The site on this bacterial sulfurtransferase posed a problem of mixed chemistry. Its largely helical surface placed aromatic and aliphatic side chains among acidic and basic ones, so a binder had to cover nonpolar groups while leaving nearby charges either solvated or paired.

Target sequence: MALQLDNRTIALDNDGFLRHTDDWTPELAHLIARELVGVELGEDHWPVLTLLRELYFDYDLAPANRQLVKAVRERLGRDKGSSIYLMSLFGGSPAKDAARIAGLPKPPHCL

Starting antibody Fv: VH: QVQLVQSGAEVKKPGASVKVSCKAFGYTFTSSAIHWVRQAPGQGLEWVGWIIIVLDVTNYAQKFQGRVTMTRDTSISTAYMELSRLRSDDTAVYYCARSDIGSMSLDIWGQGTMVTVSS VL: DIQMTQSPSSVSASVGDRVTIACRASESINTNLNWYQQRPGKAPQLLIYAASSLQSGVPSRFSGSGSGTDFTLTINSLQPEDFATYYCQQGHGGRMTFGGGTKLEIK

Folding the sequences together gives this model.
């Protein structure tokens, strides 16, 4: 599938994950969030998206929901390190949807 | 004071194992990754591996796969590196160093642990 | 693994001089490049992270630049405490590689 961002055609896989990680920009993140996940990105989303991108590009790690909760807790504090908080930001599949928005490949064991 | 304090020097024979400890002070241990970096006498820095403390996830340099194990004990804020089947070219100073979770910049280093492997 | 080529391997300079050290990655690492100083008998210390960001407590005479594959550490107006060995390090793709080091000696 594809999205249009200004004069660019952005290629996605059938599950809505970015095909080419180099296509990602913060503007594309807003577009993916709105069109594919149904959320508007605010201040509270970006620290989680930044953490996900760092874990992936630096550590080659695409965390499952439980790992993401733990990492958010340690980076952003105990009040934000919960499934309920992440679901309030990204919906019922927070690691999966946050990975879509962060422009990352589909997480292993995506269920 | 944020610091990492390592265990003392070790002298080992070829074929033995060594386990070096790295105790964290002055910061939340689980908010970090611990990297192990070694330096043979007169040589440069060589990365051995890392452990993400809260996740207990490790990755090792290919050269050390099968010989190194990195662990941690969060109840005493201590990371460990165990290197087995030692040989003379494992003689080096072994450093632990920390980064924030999700970062690869090493902002605090331990004092180093000399491991000497000799017959 | 991404290889880091650091040059020169050594340089002689005087107090007050300007020194430039280069680091090249075998493939693009964007800005995921750090610089360290190691004084004799001491652990390395972080100087520059993310190619150009100055670590807290590091004097402003140190600066870093570059992106992609080519990176530079610059030391303006050398001080006596700056005579040490300098290493670049990449942290891209789940693995870490150091450059071979540059020894900065007093002339």
């Amino acid at each position: 599938m594809a999205l249009q961002l200004d004069n660019r055609t952005i290629a996605l896989d059938n599950d809505g994950f970015l095909r080419h990680t180099d296509d990602w920009t913060p503007e594309l993140a807003h577009l993916i969030a709105r069109e594919l996940v149904g959320v508007e990105l605010g201040e509270d989303h970006w620290p989680v998206l930044t953490l996900l991108r760092e874990l992936y590009f630096d550590y080659d790690l695409a965390p499952a929901n439980r790992q993401l909760v733990k990492a958010v807790r340690e980076r952003l504090g105990r009040d934000k390190g919960s499934s309920i908080y992440l679901m309030s930001l990204f919906g019922g599949s927070p690691a999966k949807d946050a990975a879509r928005i962060a422009g990352l490949p589909k997480p292993p064991h995506c269920l | 004071q944020v610091q990492l304090v390592q265990s003392g020097a070790e002298v080992k024979k070829p074929g033995a194992s060594v386990k070096v400890s790295c105790k964290a002070f002055g910061y939340t241990f689980t908010s970090s990754a611990i990297h192990w970096v070694r330096q043979a006498p007169g040589q440069g820095l060589e990365w051995v591996g890392w452990i993400i403390i809260v996740l207990d996830v490790t990755n090792y340099a290919q050269k050390f796969q099968g010989r190194v194990t990195m662990t941690r004990d969060t109840s005493i804020s201590t990371a460990y590196m165990e290197l087995s089947r030692l040989r003379s070219d494992d003689t080096a100073v072994y450093y632990c160093a920390r980064s924030d979770i999700g970062s690869m910049s090493l902002d605090i280093w331990g004092q180093g642990t000399m491991v000497t492997v000799s017959s | 693994d991404i290889q880091m080529t650091q040059s020169p391997s050594s340089v002689s300079a005087s107090v007050g001089d300007r020194v430039t050290i280069a680091c090249r990655a075998s493939e693009s690492i964007n800005t995921n490049l750090n610089w360290y100083q190691q004084r004799p008998g001491k652990a390395p210390q972080l100087l520059i992270y993310a190619a150009s960001s100055l670590q807290s407590g590091v004097p402003s005479r140190f600066s870093g630049s570059g992106s992609g594959t080519d990176f530079t550490l610059t030391i303006n107006s050398l001080q006596p405490e700056d005579f040490a060995t300098y290493y670049c390090q990449q942290g891209h793709g789940g693995r870490m590689t150091f450059g071979g080091g540059t020894k900065l000696e007093i002339k």

All structures and outcomes described here were computed, and none was measured experimentally. Numbering is sequential along each chain and follows no antibody scheme. Binder residues carry the prefix VH or VL, and residues without a prefix belong to the target.

In the starting model, VH A33, VH H35, VH W50, VH I52 and VH M104 surrounded Y59 of the target. The VH loops also reached Q67, K70, E74 and R75, while VL hydrogen-bonded to F57 and D58. Each variant was made from the running best and compared with it.

## Variant 1: VH D100→E

Predicted affinity increased with VH D100→E, in CDR-H3. The aspartate had only grazed Y59, whereas the glutamate formed a salt bridge with R75, and VH V54 also gained packing against K70. The extra methylene probably gave the carboxylate the reach to meet the arginine. This variant became the running best.

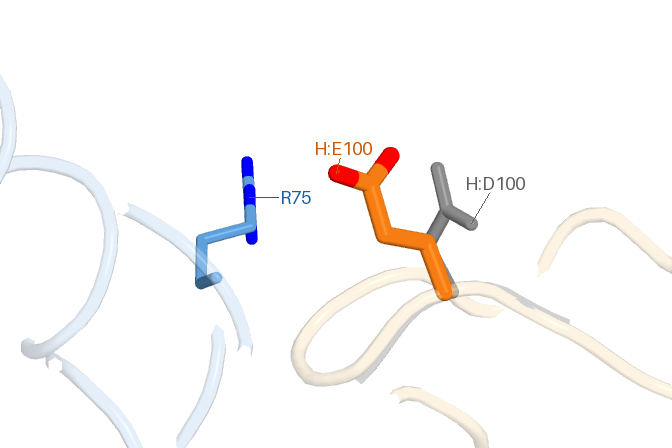
VH D100→E beside R75, with the old side chain in gray, the new one in orange and the target in blue. Only one of the repeated predictions is pictured each time, with dashes for its possible hydrogen bonds; the discussion ignores those that don't recur across predictions.

## Variant 2: VH S99→A and VL N30→G

Combining VH S99→A in CDR-H3 with VL N30→G in CDR-L1 gave a better predicted binder. The serine's hydrogen bond to Y59 was replaced by a marginal alanine contact, and VL position 30 had no consistent target partner before or after. Nearby, VH I101 gained packing against R75 and lost it against E74. The serine hydroxyl thus appeared dispensable, although the gain could not be assigned to either change. Both were carried forward.

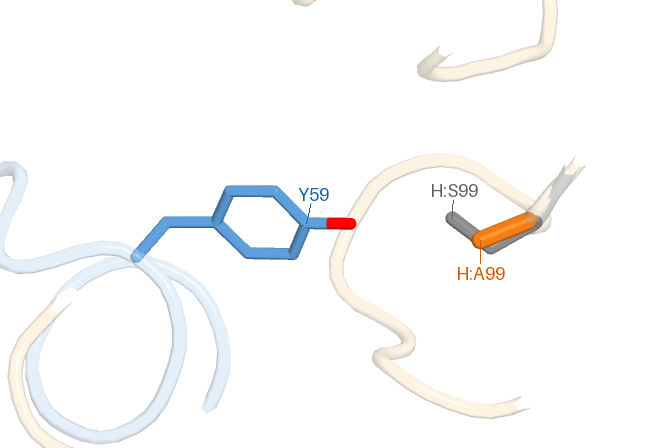
VH S99→A with target residue Y59.

## Variant 3: VL G93→K

VL G93→K, in CDR-L3, was predicted to weaken binding. Lysine kept the main-chain hydrogen bond that glycine had made with the backbone of F57, so the contacts did not explain the decline. One possibility was that the loop adopted its bound shape more easily with glycine, which was retained.

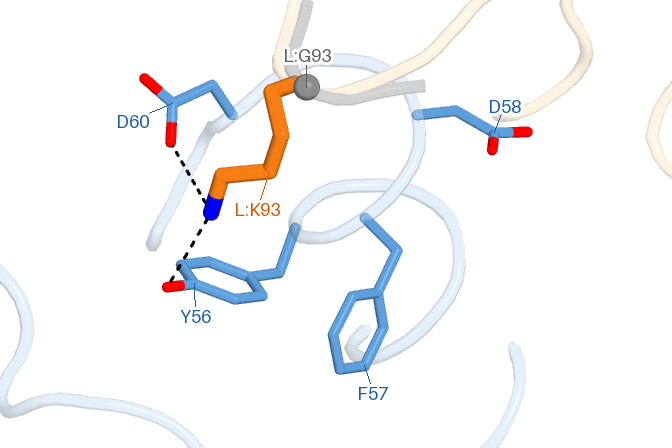
VL G93→K with target residues Y56, F57, D58 and D60.

## Variant 4: VH T30→H and VH I101→M

Together, VH T30→H in CDR-H1 and VH I101→M in CDR-H3 were predicted to be strongly damaging. Histidine lay against E74 without the hydrogen bond that threonine had supplied. Methionine preserved the contact with A71 and the backbone hydrogen bond to R75, but lacked isoleucine's packing against that arginine. Either loss could have contributed, and neither change was kept.

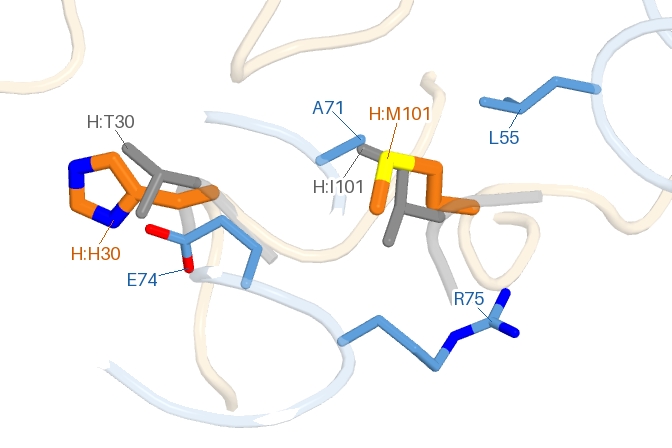
VH T30→H and VH I101→M with target residues L55, A71, E74 and R75.

## Variant 5: VL G93→R

With VL G93→R, predicted affinity decreased. As with lysine, the backbone hydrogen bond to F57 survived. Neither basic side chain gained a salt bridge despite the nearby D58 and D60, which suggested that they added bulk or restricted the loop with nothing in return. The running best was unchanged.

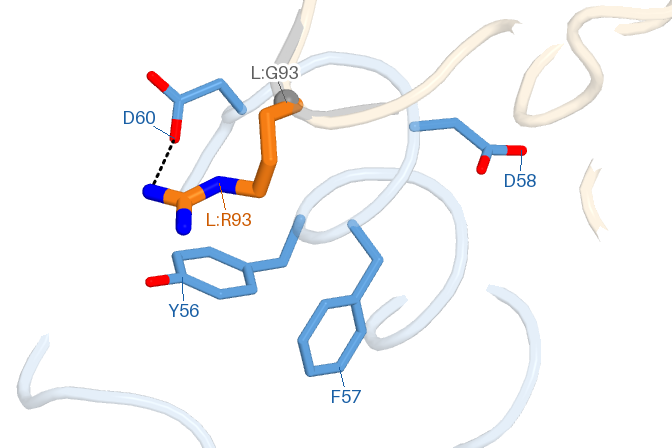
VL G93→R near Y56, F57, D58 and D60 of the target.

## Variant 6: VH S31→E and VH L55→T

The variant carrying VH S31→E in CDR-H1 and VH L55→T in CDR-H2 was a much poorer predicted binder. In the running best, the serine backbone hydrogen-bonded to E74 and the leucine rested against Q67 and K70. The variant could not be placed reliably on the target, leaving its contacts unknown. Repulsion from E74 and the loss of leucine's nonpolar reach were both plausible causes. The pair was discarded.

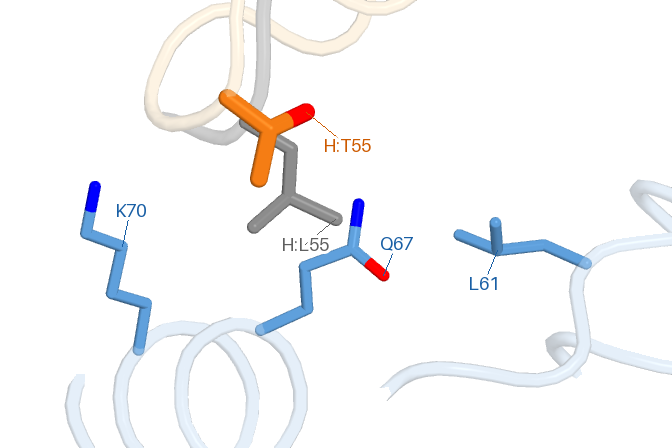
VH L55→T, overlaid on the earlier design's pose, with target residues L61, Q67 and K70.

## Variant 7: VL G94→Y

Predicted affinity decreased sharply with VL G94→Y, in CDR-L3. Glycine had formed a backbone-to-backbone hydrogen bond with D58, and no dependable binding mode emerged for tyrosine. Such a close approach of the main chains may have required glycine's small size or its unusual range of backbone angles. Glycine stayed.

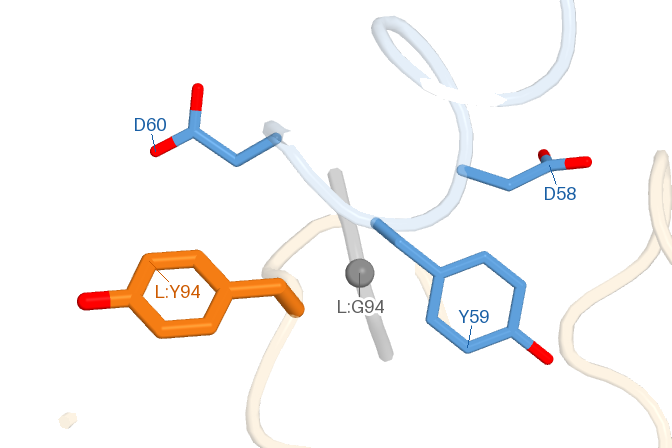
VL G94→Y with target residues D58, Y59 and D60.

## Variant 8: VH L55→K

VH L55→K was predicted to weaken binding greatly. Leucine had packed against Q67 and K70, whereas the lysine variant's position on the target was uncertain. A flexible, positively charged side chain was probably a poor substitute for a compact hydrophobic one, particularly beside K70. The change was not kept.

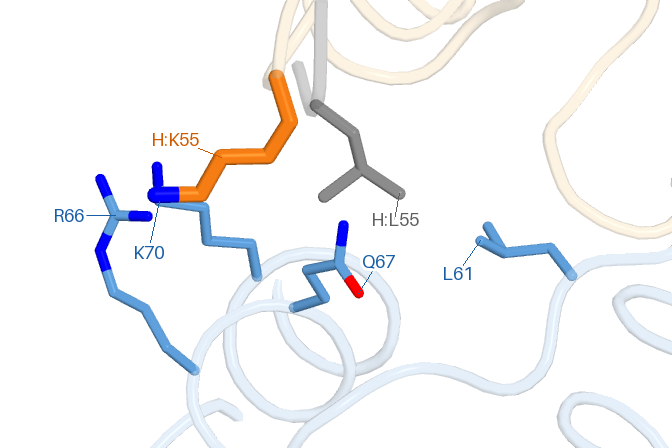
VH L55→K, overlaid on the earlier design's pose, with target residues L61, R66, Q67 and K70.

## Variant 9: VH S31→Y and VL G91→R

Pairing VH S31→Y with VL G91→R, in CDR-L3, caused a large decrease in predicted affinity. The serine had bonded to E74 through its backbone and the glycine had lightly touched D58, but the new complex was too uncertain to assign contacts. Both changes put large side chains in place of small ones, so crowding at either site was conceivable. Neither was carried forward.

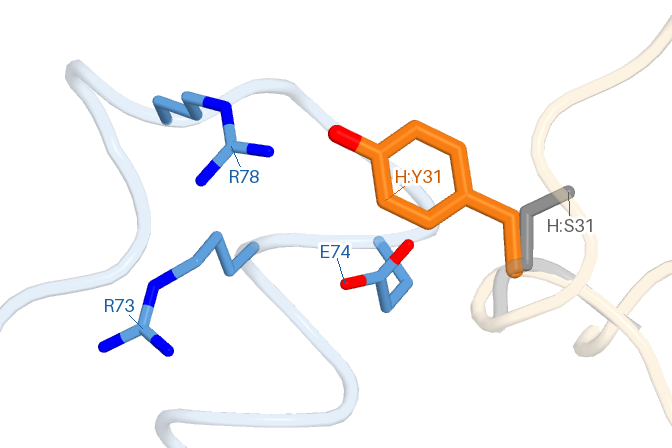
VH S31→Y, overlaid on the earlier design's pose, with target residues R73, E74 and R78.

## Variant 10: VH T30→K

VH T30→K was predicted to be severely damaging. Although its charge complemented E74, lysine merely lay against that residue, and threonine's hydrogen bond disappeared. Histidine had lost the same bond in variant 4. A short, well-positioned hydroxyl therefore seemed more useful here than an opposite charge on a long side chain, and threonine was retained.

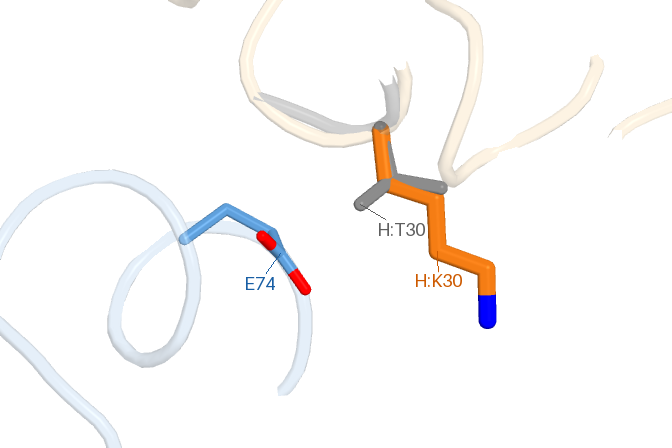
VH T30→K beside E74 of the target.

## Variant 11: VL H92→R and VL R95→Y

The CDR-L3 changes VL H92→R and VL R95→Y were jointly predicted to strengthen binding. At VL position 92, histidine's packing against F57 gave way to glancing arginine contacts with F57 and D58. At VL position 95, tyrosine only brushed D58, as arginine had. Elsewhere, VH I101 regained its packing against E74. These modest differences did not clearly explain the improvement, and neither change was tested alone. The pair entered the running best.

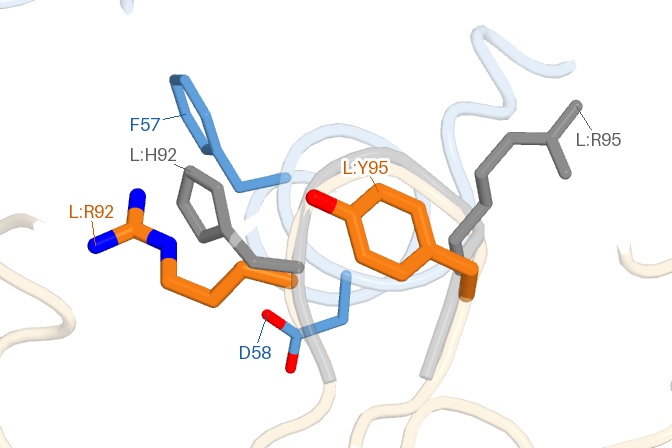
VL H92→R and VL R95→Y with target residues F57 and D58.

## Variant 12: VH L55→Y

VH L55→Y produced a far poorer predicted binder. Tyrosine maintained leucine's packing against Q67 and K70, reached L61 and hydrogen-bonded to the backbone of Q67, so the contacts alone did not account for the result. Taken with the threonine and lysine variants, it suggested a preference for a medium-sized aliphatic side chain. Leucine remained in place.

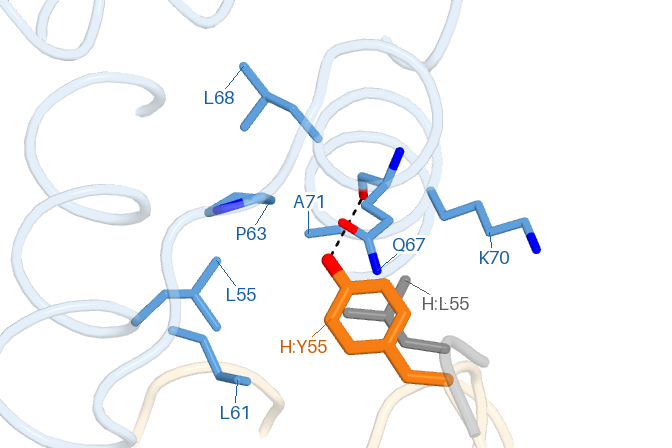
VH L55→Y among target residues including L61, Q67, K70 and A71.

## Variant 13: VH S31→T and VL G94→T

When VH S31→T was combined with VL G94→T, predicted affinity decreased steeply. The original residues had made backbone hydrogen bonds to E74 and D58, respectively, and the variant yielded no trustworthy arrangement of the complex. A branched side chain at VL position 94 may have hindered the backbone approach, as proposed for tyrosine, but a contribution from the VH change could not be excluded. Both were dropped.

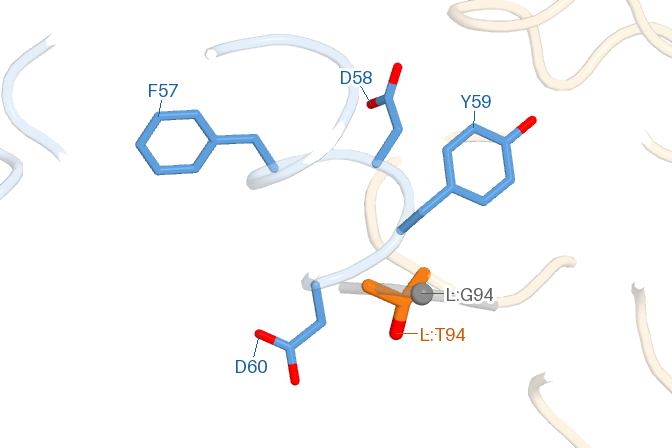
VL G94→T with target residues F57, D58, Y59 and D60.

## Variant 14: VH W50→I and VL G93→S

VH W50→I, in CDR-H2, together with VL G93→S was predicted to be highly damaging. The Fv adopted a different pose, in which isoleucine had no persistent contact to replace tryptophan's packing against Y59. VL position 93 exchanged its bond to F57 for a backbone hydrogen bond to D60 and contact with P108. These new interactions apparently did not compensate for the original arrangement. The comparison did not separate the changes, and neither was kept.

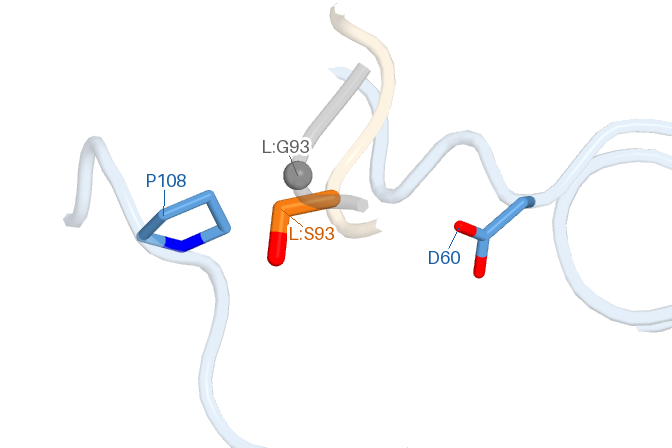
VL G93→S with target residues D60 and P108, the earlier binder superimposed on the variant's pose.

## Variant 15: VH M104→L

VH M104→L, in CDR-H3, was predicted to weaken binding substantially. Methionine had contacted both D58 and Y59, but leucine reached only D58. VH H35 also lost its hydrogen bond and packing with Y59, and VH L55 lost contact with K70. New backbone hydrogen bonds from VH G102 and VH S103 to D58 did not offset this. The longer, unbranched methionine probably helped seat Y59 against the neighbouring loops, and it was retained.

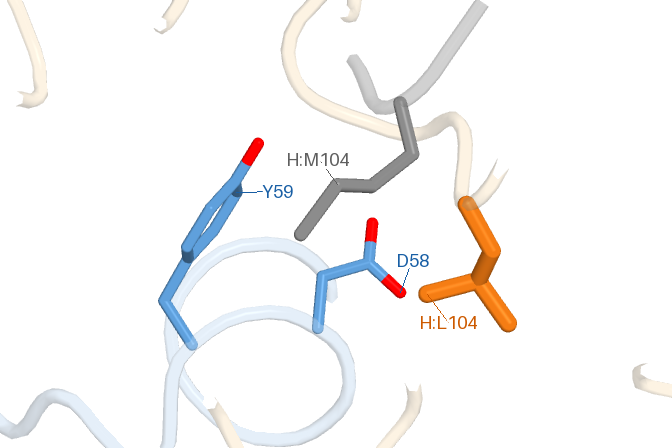
VH M104→L beside D58 and Y59 of the target.

## Variant 16: VH S31→F and VL G91→A

Introducing VH S31→F and VL G91→A gave a much poorer predicted binder. The model was too uncertain to show what became of the serine's backbone bond to E74 or the glycine's slight contact with D58. Every variant altering either position had fared badly, but each carried a second change, so neither position was shown to be responsible. The running best stood.

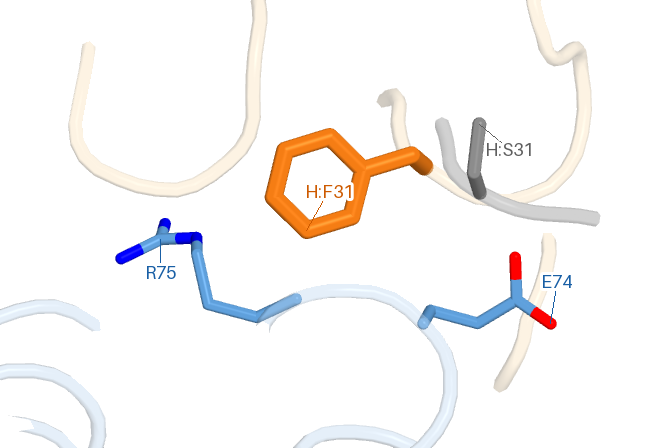
VH S31→F with target residues E74 and R75.

## Variant 17: VH W50→I

On its own, VH W50→I greatly decreased predicted affinity. As in variant 14, the packing against Y59 vanished, isoleucine found no stable partner and the pose changed. This change was therefore sufficient for a large loss without VL G93→S. The broad indole ring probably offered Y59 a surface that isoleucine could not reproduce, and tryptophan was kept.

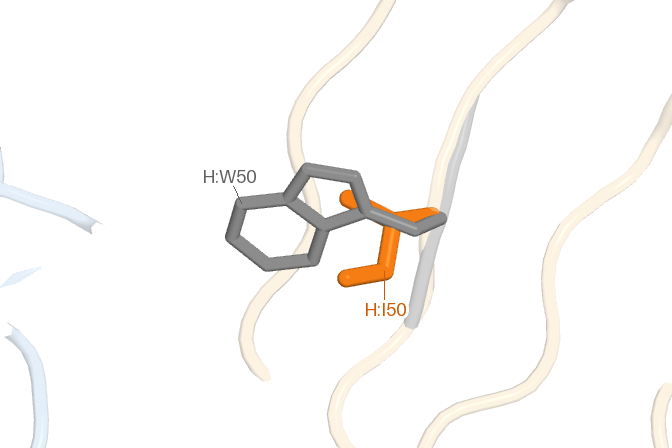
VH W50→I, with the earlier binder superimposed on the variant's pose.

## Variant 18: VH I101→D

VH I101→D was predicted to be very damaging. Isoleucine had lain against A71, E74 and R75, with a backbone hydrogen bond to R75. Aspartate instead hydrogen-bonded to Y59 in an altered pose. The original site probably suited a nonpolar group able to cover the alanine and the aliphatic stems of its charged neighbours, and E74 may also have repelled a carboxylate. The change was rejected.

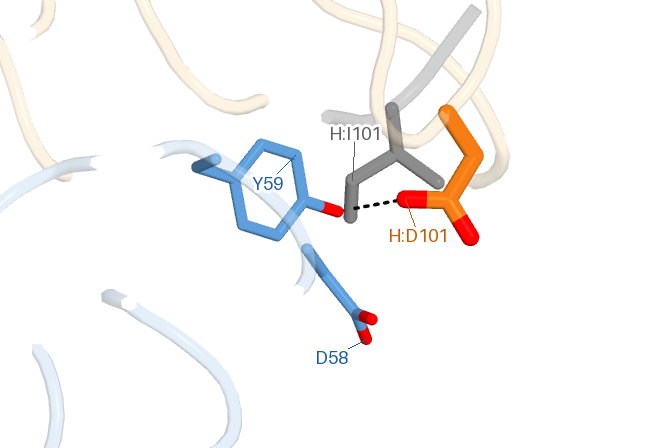
VH I101→D with target residues D58 and Y59, the earlier binder superimposed on the variant's pose.

## The best design and the preferences of the site

Variant 11 was the best design overall and a far better predicted binder than the start. It carried VH S99→A, VH D100→E, VL N30→G, VL H92→R and VL R95→Y, and its interface was modelled with confidence.

Final sequence: VH: QVQLVQSGAEVKKPGASVKVSCKAFGYTFTSSAIHWVRQAPGQGLEWVGWIIIVLDVTNYAQKFQGRVTMTRDTSISTAYMELSRLRSDDTAVYYCARAEIGSMSLDIWGQGTMVTVSS VL: DIQMTQSPSSVSASVGDRVTIACRASESIGTNLNWYQQRPGKAPQLLIYAASSLQSGVPSRFSGSGSGTDFTLTINSLQPEDFATYYCQQGRGGYMTFGGGTKLEIK

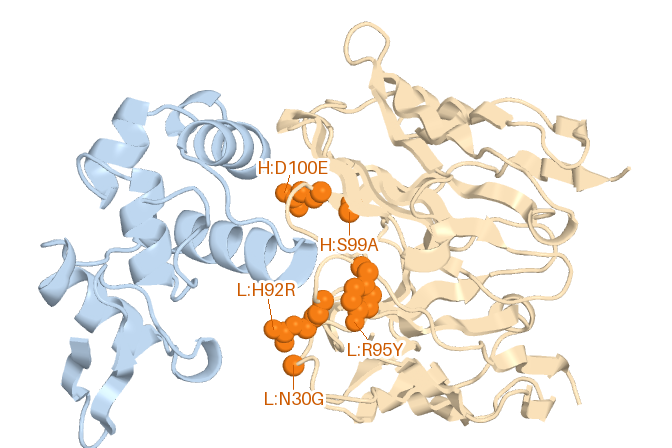
The final complex, with the target in pale blue, the binder in pale orange and the side chains that differ from the start as orange spheres.

The predictions favored a binder that enclosed Y59, with a broad aromatic ring at VH W50 and a flexible nonpolar side chain at VH M104. VH A33, VH H35 and VH I52 completed that enclosure but were not varied. Along the helix from Q67 to R75, they favored a medium aliphatic residue at VH L55, a short hydrogen-bonding one at VH T30, a branched hydrophobic one at VH I101 and an acid long enough to reach R75 at VH E100. Glycine was preferred at VL G93 and VL G94, where the loop met the backbone of F57 and D58.

The predictions argued against adding side chains to those glycines, placing charges at the hydrophobic positions, or shortening the large side chains that packed against Y59. Evidence for keeping VH S31 and VL G91 small was weaker, because it came only from paired changes. Extra contacts or a complementary charge did not by themselves raise predicted affinity, which appeared to depend on side-chain length and shape as well.